The target is the addiction module toxin RelE.

Target sequence: MIEYSDNFLKEAKKLSKKYKLLKTDLKQAVNEILDNQDLGVYLGCDLYKKRVKNSSIPTGKSGGFRIIIYKQVEEKIILISIYSKNDKESLTDEELSELVNLHFNK

Starting minibinder sequence: SAIERRIADLKQELLDKEMEYFDVYFDPRTEGEEETKKTKALKRAKRKRLKELNAEMQVVADQIMAAKEELRKAQQ

The two are predicted to dock like this:
Amino acid sequence: MIEYSDNFLKEAKKLSKKYKLLKTDLKQAVNEILDNQDLGVYLGCDLYKKRVKNSSIPTGKSGGFRIIIYKQVEEKIILISIYSKNDKESLTDEELSELVNLHFNK
Amino acid sequence: SAIERRIADLKQELLDKEMEYFDVYFDPRTEGEEETKKTKALKRAKRKRLKELNAEMQVVADQIMAAKEELRKAQQ
């Protein structure tokens, strides 16, 4: 089962206003996560960064989505953040830790 | 095997429910700032459906875990 943090949902809602095909791209990403546990690149501290195609921009343009995923062994998969590479290059370790803590302390 | 097929079917059911969760969450009828009796009722129904979907997904996830354990025992 995938759990969606409040931060992820807020960011996804904002992105959906700008990128009309976001829901389709998220459905594909969720399918990849559930079917093959394709979480992308491990960042340490149970965090992963998954690259997701942005179907709302022209082919070959930079600006795909990144999903930050938190997963401990044998635990739920938690989507922590989503952003477009056009808006930010990456999250710092402090930002990632804060988002994880915000989810579990709510 | 029959256990493997059941796991595949349950995984597909879980995916379908995750997609419905997104459809309900992003429903444009519930995204307006307008506070009418109609929009309040739609937002209440949205919250209720999301809660139901979370519970249904948890049941399916538990069934997958149980089936995986059954498969591991059958393969020993």

All structures and outcomes here come from a structure prediction model rather than from measurement, so real binding may differ.

## Round 1: position 22

What does leucine in place of Phe22 do in the binder's first helix?

Predicted binding is greatly improved. The model cannot place the starting design on the target with confidence, but this variant settles with Leu22 against the target's Tyr4, Leu26 and Lys27. A compact aliphatic side chain probably fits this largely nonpolar spot better than a rigid ring. The variant becomes the running best.

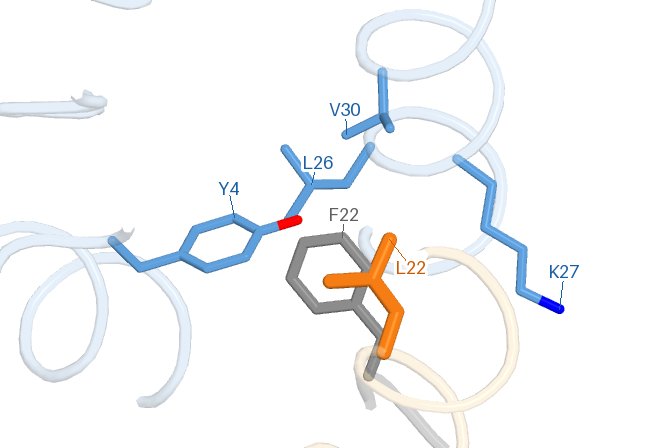
Leucine (orange) in place of the binder's Phe22 (gray), with target residues Tyr4, Leu26, Lys27 and Val30 (blue). Only one of the repeated predictions is pictured each time, with dashes for its possible hydrogen bonds; the discussion ignores those that don't recur across predictions.

## Round 2: positions 19 and 54

How does the binder fare with glutamate in place of Met19 and, in its second helix, tryptophan in place of Asn54?

It is predicted to bind far more weakly, so neither substitution is kept. Met19 lies across the target's Lys27, Val30 and Asn31, whereas glutamate retains only Lys27. Tryptophan rests on the target's Met1 and Glu3, where asparagine only grazes Met1, and binder Leu15 gains target Leu34. Losing methionine's nonpolar packing may outweigh these gains, though the two effects cannot be separated.

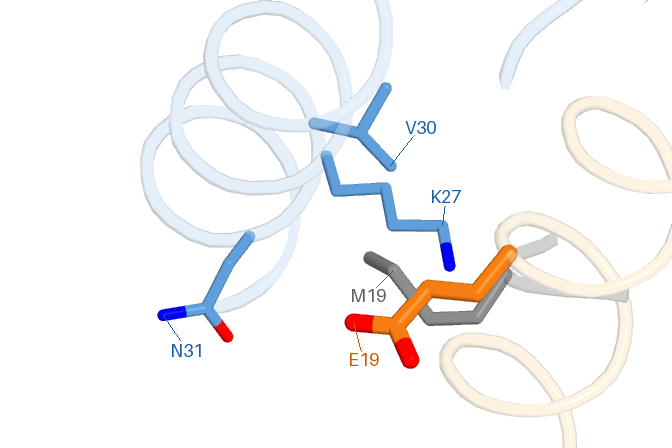
Glutamate in place of the binder's Met19, with target residues Lys27, Val30 and Asn31.

## Round 3: positions 26 and 61

What follows from histidine in place of the binder's Phe26, together with valine in place of Ala61?

Predicted binding is sharply reduced, and the running best stands. Phe26 nestles among the target's Ala12, Ser16, Leu22, Lys23 and Leu26, and Ala61 touches its Met1, but the variant has no reliable placement. Smaller, more polar histidine may fill the phenylalanine's site poorly, although valine could share the blame.

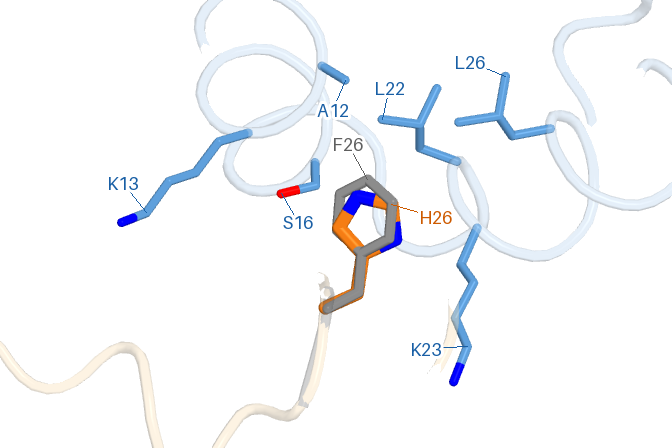
Histidine in place of the binder's Phe26, shown in an overlay with target residues Ala12, Lys13, Ser16, Leu22, Lys23 and Leu26.

## Round 4: position 15

How does phenylalanine in place of Leu15 affect the binder?

The substitution is predicted to be harmful and is dropped. Both side chains extend from the first helix to the target's Asn31, so the contacts do not explain the difference.

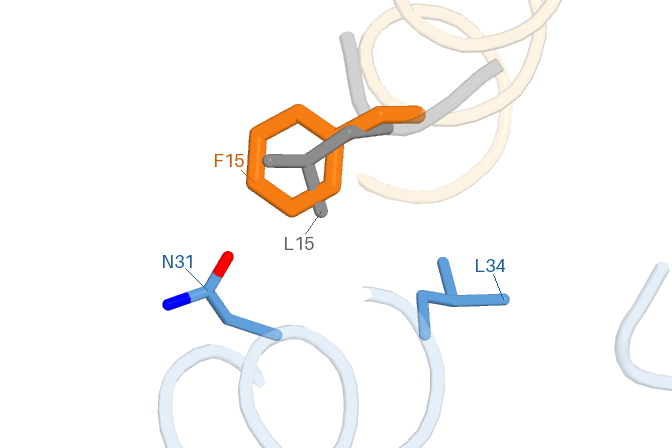
Phenylalanine in place of the binder's Leu15, with target residues Asn31 and Leu34.

## Round 5: position 37

What happens with alanine in place of Lys37, in the binder's second helix?

Predicted binding is essentially unchanged. Neither residue makes lasting contact with the target, which probably explains why removing a long, charged side chain matters so little. The running best keeps Lys37.

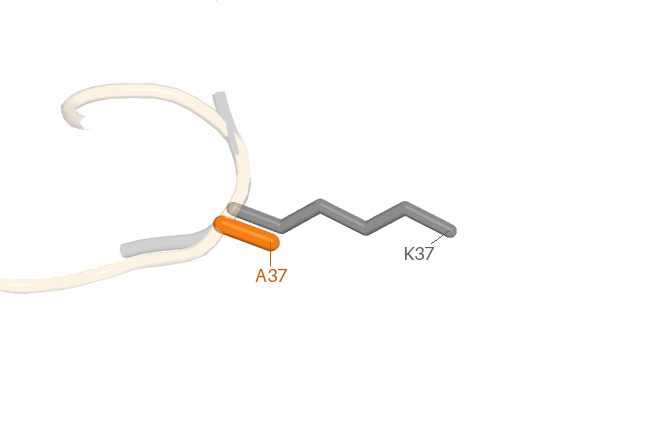
Alanine in place of the binder's Lys37, with no target residue near enough to show.

## Round 6: position 57

What is the effect of histidine in place of Met57, further along that helix?

By the model, this variant is less likely to bind, and it is set aside. Histidine still meets the target's Met1, as methionine does, but the neighboring binder residue Gln58 loses its own contact with Met1. A stiff ring may adapt to this end of the target less easily than a flexible chain.

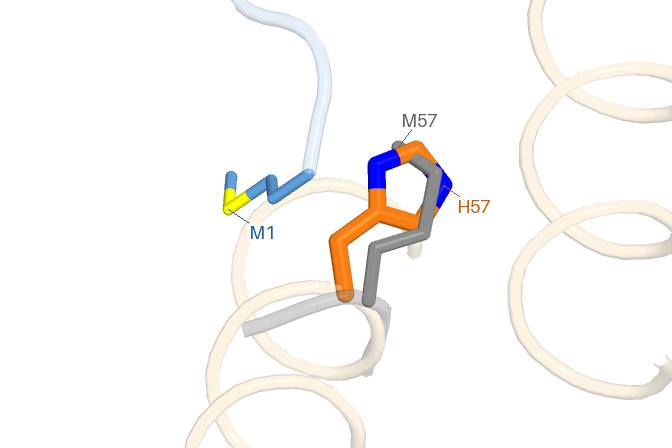
Histidine in place of the binder's Met57, with target residue Met1.

## Round 7: positions 18 and 61

How does the binder respond to valine in place of Glu18 and isoleucine in place of Ala61?

The pair is predicted to be very harmful and is not carried forward. In the running best, Glu18 hydrogen-bonds to the target's Tyr4 and Ile2 backbone while lying against its Ile2 and Leu34, and Ala61 touches target Met1. The model finds no dependable arrangement for the variant. Valine's side chain cannot form those hydrogen bonds, and both new residues branch close to the backbone, which helices tend to disfavor. Either could contribute.

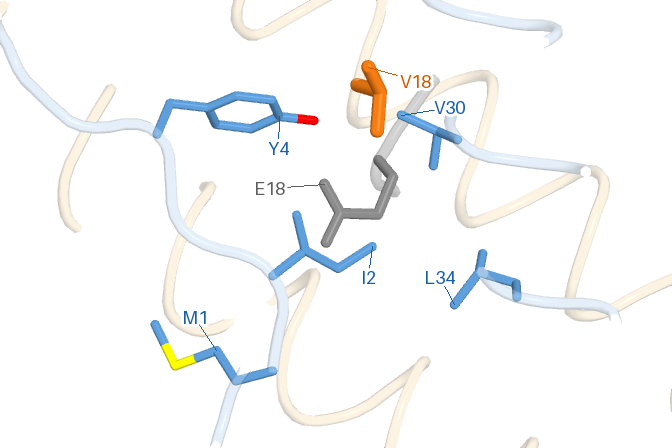
Valine in place of the binder's Glu18, with target residues Met1, Ile2, Tyr4, Val30 and Leu34.

## Round 8: position 31

What comes of methionine in place of Glu31, in the binder's loop?

The design is predicted to bind more tightly and becomes the running best. Glu31 forms a salt bridge with the target's Lys13, whereas methionine packs against that lysine. Binder Glu18 also loses its hydrogen bond to target Tyr4. Lysine has a long hydrocarbon stem, and covering it may be worth more here than pairing with its charge.

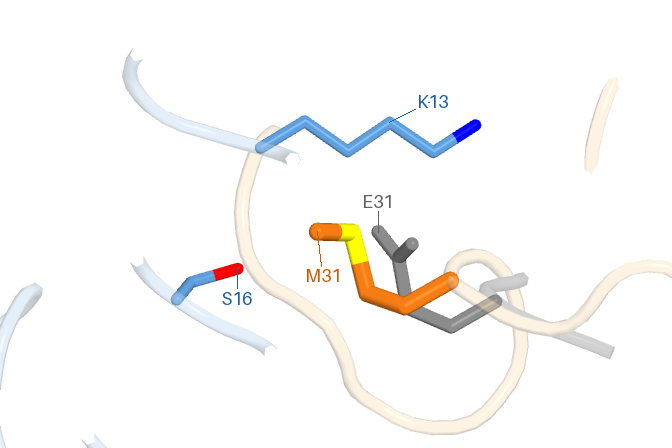
Methionine in place of the binder's Glu31, with target residues Lys13 and Ser16.

## Round 9: position 25

What does arginine in place of Tyr25 do near the end of the binder's first helix?

Predicted binding is reduced, so Tyr25 stays. Tyrosine rests on the target's Leu9 and Lys13 and hydrogen-bonds to the Leu9 backbone. Arginine keeps only the packing on Leu9. Elsewhere, binder Phe26 loses target Ser16 and Leu22, and binder Gln58 loses target Met1, although the binder's Leu15 and Leu22 gain the target's Leu34 and Val30, respectively. The tyrosine ring may both aim its hydroxyl and help seat its neighbor.

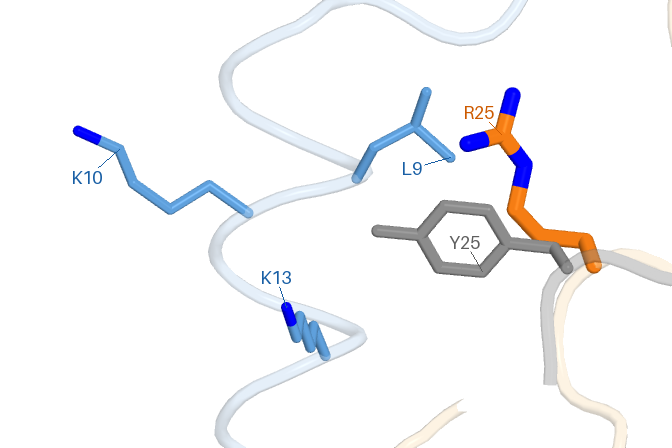
Arginine in place of the binder's Tyr25, with target residues Leu9, Lys10 and Lys13.

## Round 10: positions 15 and 26

What if the binder has valine in place of Leu15 and histidine in place of Phe26?

The model makes it much less likely to bind, and both substitutions are discarded. The binder shifts on the target. Histidine leaves the phenylalanine's site for hydrogen bonds with target Leu9 and Lys13, while valine reaches target Lys27 and Val30 as well as Asn31. Binder Lys11 gains a salt bridge to target Asp35, but binder Glu18 and Met19 lose some packing. The new polar contacts seem a poor trade for a well-seated ring, though neither substitution is tested alone.

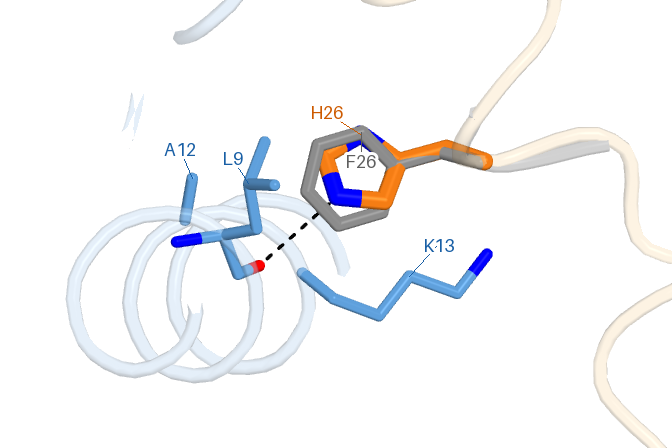
Histidine in place of the binder's Phe26, shown in an overlay with target residues Leu9, Ala12 and Lys13.

## Round 11: position 22

How does tyrosine in place of the binder's Leu22 turn out?

This variant is predicted to bind much more weakly, and leucine is retained. Leu22 fits against the target's Tyr4, Leu26 and Lys27, while tyrosine leaves the binder's placement uncertain. The starting phenylalanine behaves similarly, suggesting that an aromatic ring is the wrong shape for this site.

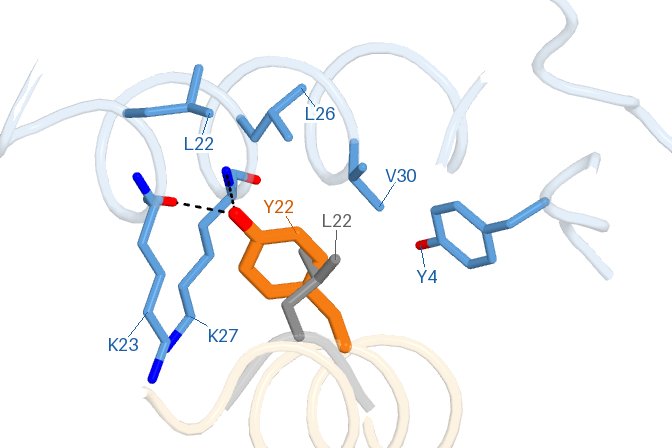
Tyrosine in place of the binder's Leu22, with target residues Tyr4, Leu22, Lys23, Leu26, Lys27 and Val30.

## Round 12: positions 21 and 65

What results from methionine in place of Tyr21 and tyrosine in place of Met65, one on each binder helix?

Predicted binding is greatly reduced, leaving the running best as it is. Tyr21 leans on the target's Tyr4, and Met65 just brushes its Glu74. Neither replacement holds a steady contact. Binder Leu22 gains target Val30, but binder Phe26 and Gln58 lose target Leu22 and Met1, respectively. The lost contact between tyrosines is a plausible cause, though not an isolated one.

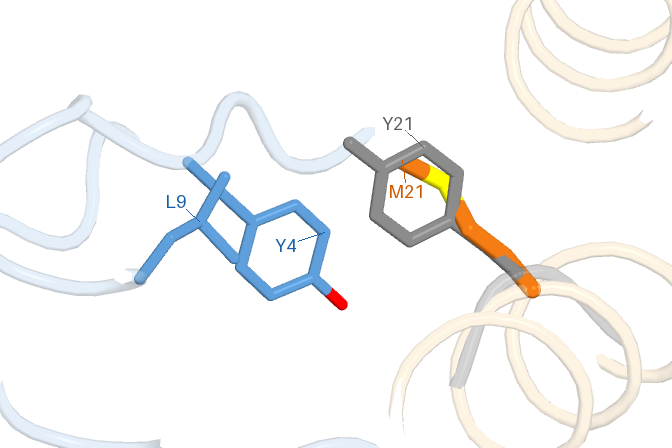
Methionine in place of the binder's Tyr21, with target residues Tyr4 and Leu9.

## Round 13: position 61

How does the binder fare with phenylalanine in place of Ala61?

The substitution is predicted to be harmless but of no clear help, so Ala61 remains. Alanine only skims the target's Met1 in the running best, whereas the ring lies against both Met1 and Lys76. There appears to be room for bulk here, but little reward for filling it.

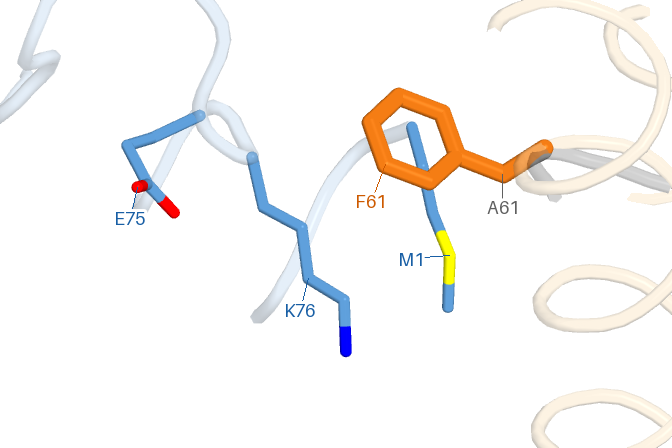
Phenylalanine in place of the binder's Ala61, with target residues Met1, Glu75 and Lys76.

## Round 14: positions 19 and 23

What happens when the binder's first helix carries glutamate in place of Met19 and glutamine in place of Asp23?

Together they are predicted to be very harmful, and neither is adopted. Glutamate again keeps target Lys27 but gives up Val30 and Asn31. Asp23 forms salt bridges with the target's Lys23 and Lys27, which neutral glutamine hardly reaches. Binder Glu18 regains its hydrogen bond to target Tyr4, but the loss of packing, charge pairing or both probably counts for more.

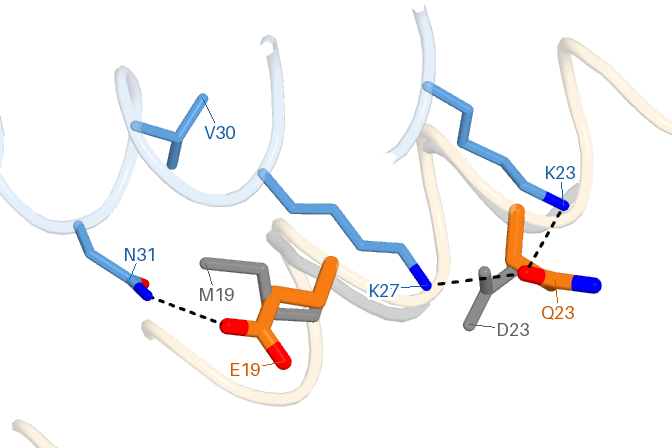
Glutamate in place of the binder's Met19 and glutamine in place of its Asp23, with target residues Lys23, Lys27, Val30 and Asn31.

## Round 15: positions 18 and 22

What do isoleucine in place of Glu18 and phenylalanine in place of Leu22 do to the binder?

By the model, it becomes far less likely to bind, so the running best holds. Isoleucine touches the target's Ile2 and Val30 but lacks glutamate's hydrogen bond to the Ile2 backbone and its contact with Leu34. Phenylalanine adds target Lys23 and Val30 to leucine's partners, yet the binder's Met19, Met57 and Gln58 lose the target's Val30, Met1 and Lys76, respectively. The ring may disturb the surrounding fit, and the missing backbone bond may also matter.

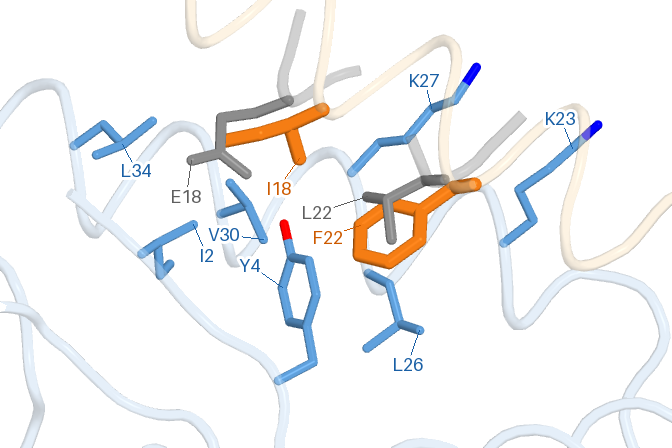
Phenylalanine in place of the binder's Leu22 and isoleucine in place of its Glu18, with target residues Ile2, Tyr4, Lys23, Leu26, Lys27, Val30 and Leu34.

## Round 16: positions 33 and 57

What is the effect of aspartate in place of the binder's Glu33, with lysine in place of Met57?

Predicted binding is improved, and both substitutions enter the running best. In the loop, Glu33 forms a salt bridge with target Lys17, while the shorter aspartate only grazes target Lys13 and Lys17. Lys57 preserves methionine's packing on the target's Met1 and adds a hydrogen bond to its Ile2 backbone. A flexible chain with a polar tip plausibly suits this site, but the credit belongs to the pair.

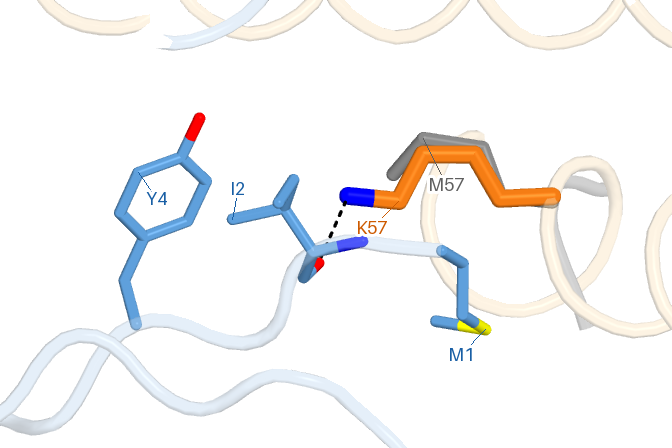
Lysine in place of the binder's Met57, with target residues Met1, Ile2 and Tyr4.

## What the predictions favor

The best design overall comes from round 16. It differs from the start by Leu22, Met31, Asp33 and Lys57, and is predicted to bind far more tightly, with a confidently modelled interface.

Final sequence: SAIERRIADLKQELLDKEMEYLDVYFDPRTMGDEETKKTKALKRAKRKRLKELNAEKQVVADQIMAAKEELRKAQQ

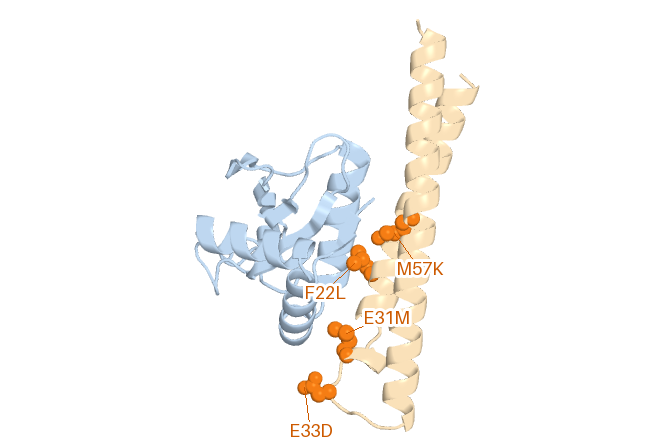
The whole final complex, with the target pale blue, the binder pale orange and side chains that differ from the start as orange spheres.

The predictions favor a binder whose first helix carries most of the interface. The clearest preference is for leucine at position 22, against the target's Tyr4, Leu26 and Lys27. Single substitutions also favor leucine over phenylalanine at 15, tyrosine over arginine at 25, where it bonds to the backbone of target Leu9, and methionine over glutamate at loop position 31, against target Lys13.

Paired substitutions give less certain support to the binder's other contacts: nonpolar Met19 across target Lys27, Val30 and Asn31, aromatic Tyr21 on target Tyr4, and Phe26 among target Ala12, Leu22 and Leu26. Acidic side chains appear useful where they have specific partners, with Glu18 at the target's Ile2 backbone and Asp23 at its Lys23 and Lys27. On the second helix, position 57 seems to suit a flexible hydrogen-bond donor such as lysine, while alanine at 37 or phenylalanine at 61 makes little difference.

The predictions argue against aromatic rings at binder position 22 and histidine at 57, and more tentatively against glutamate at 19, histidine at 26 and removal of the acids at 18 and 23. A side chain that touches more of the target does not necessarily improve predicted binding, especially when its neighbors lose their own contacts.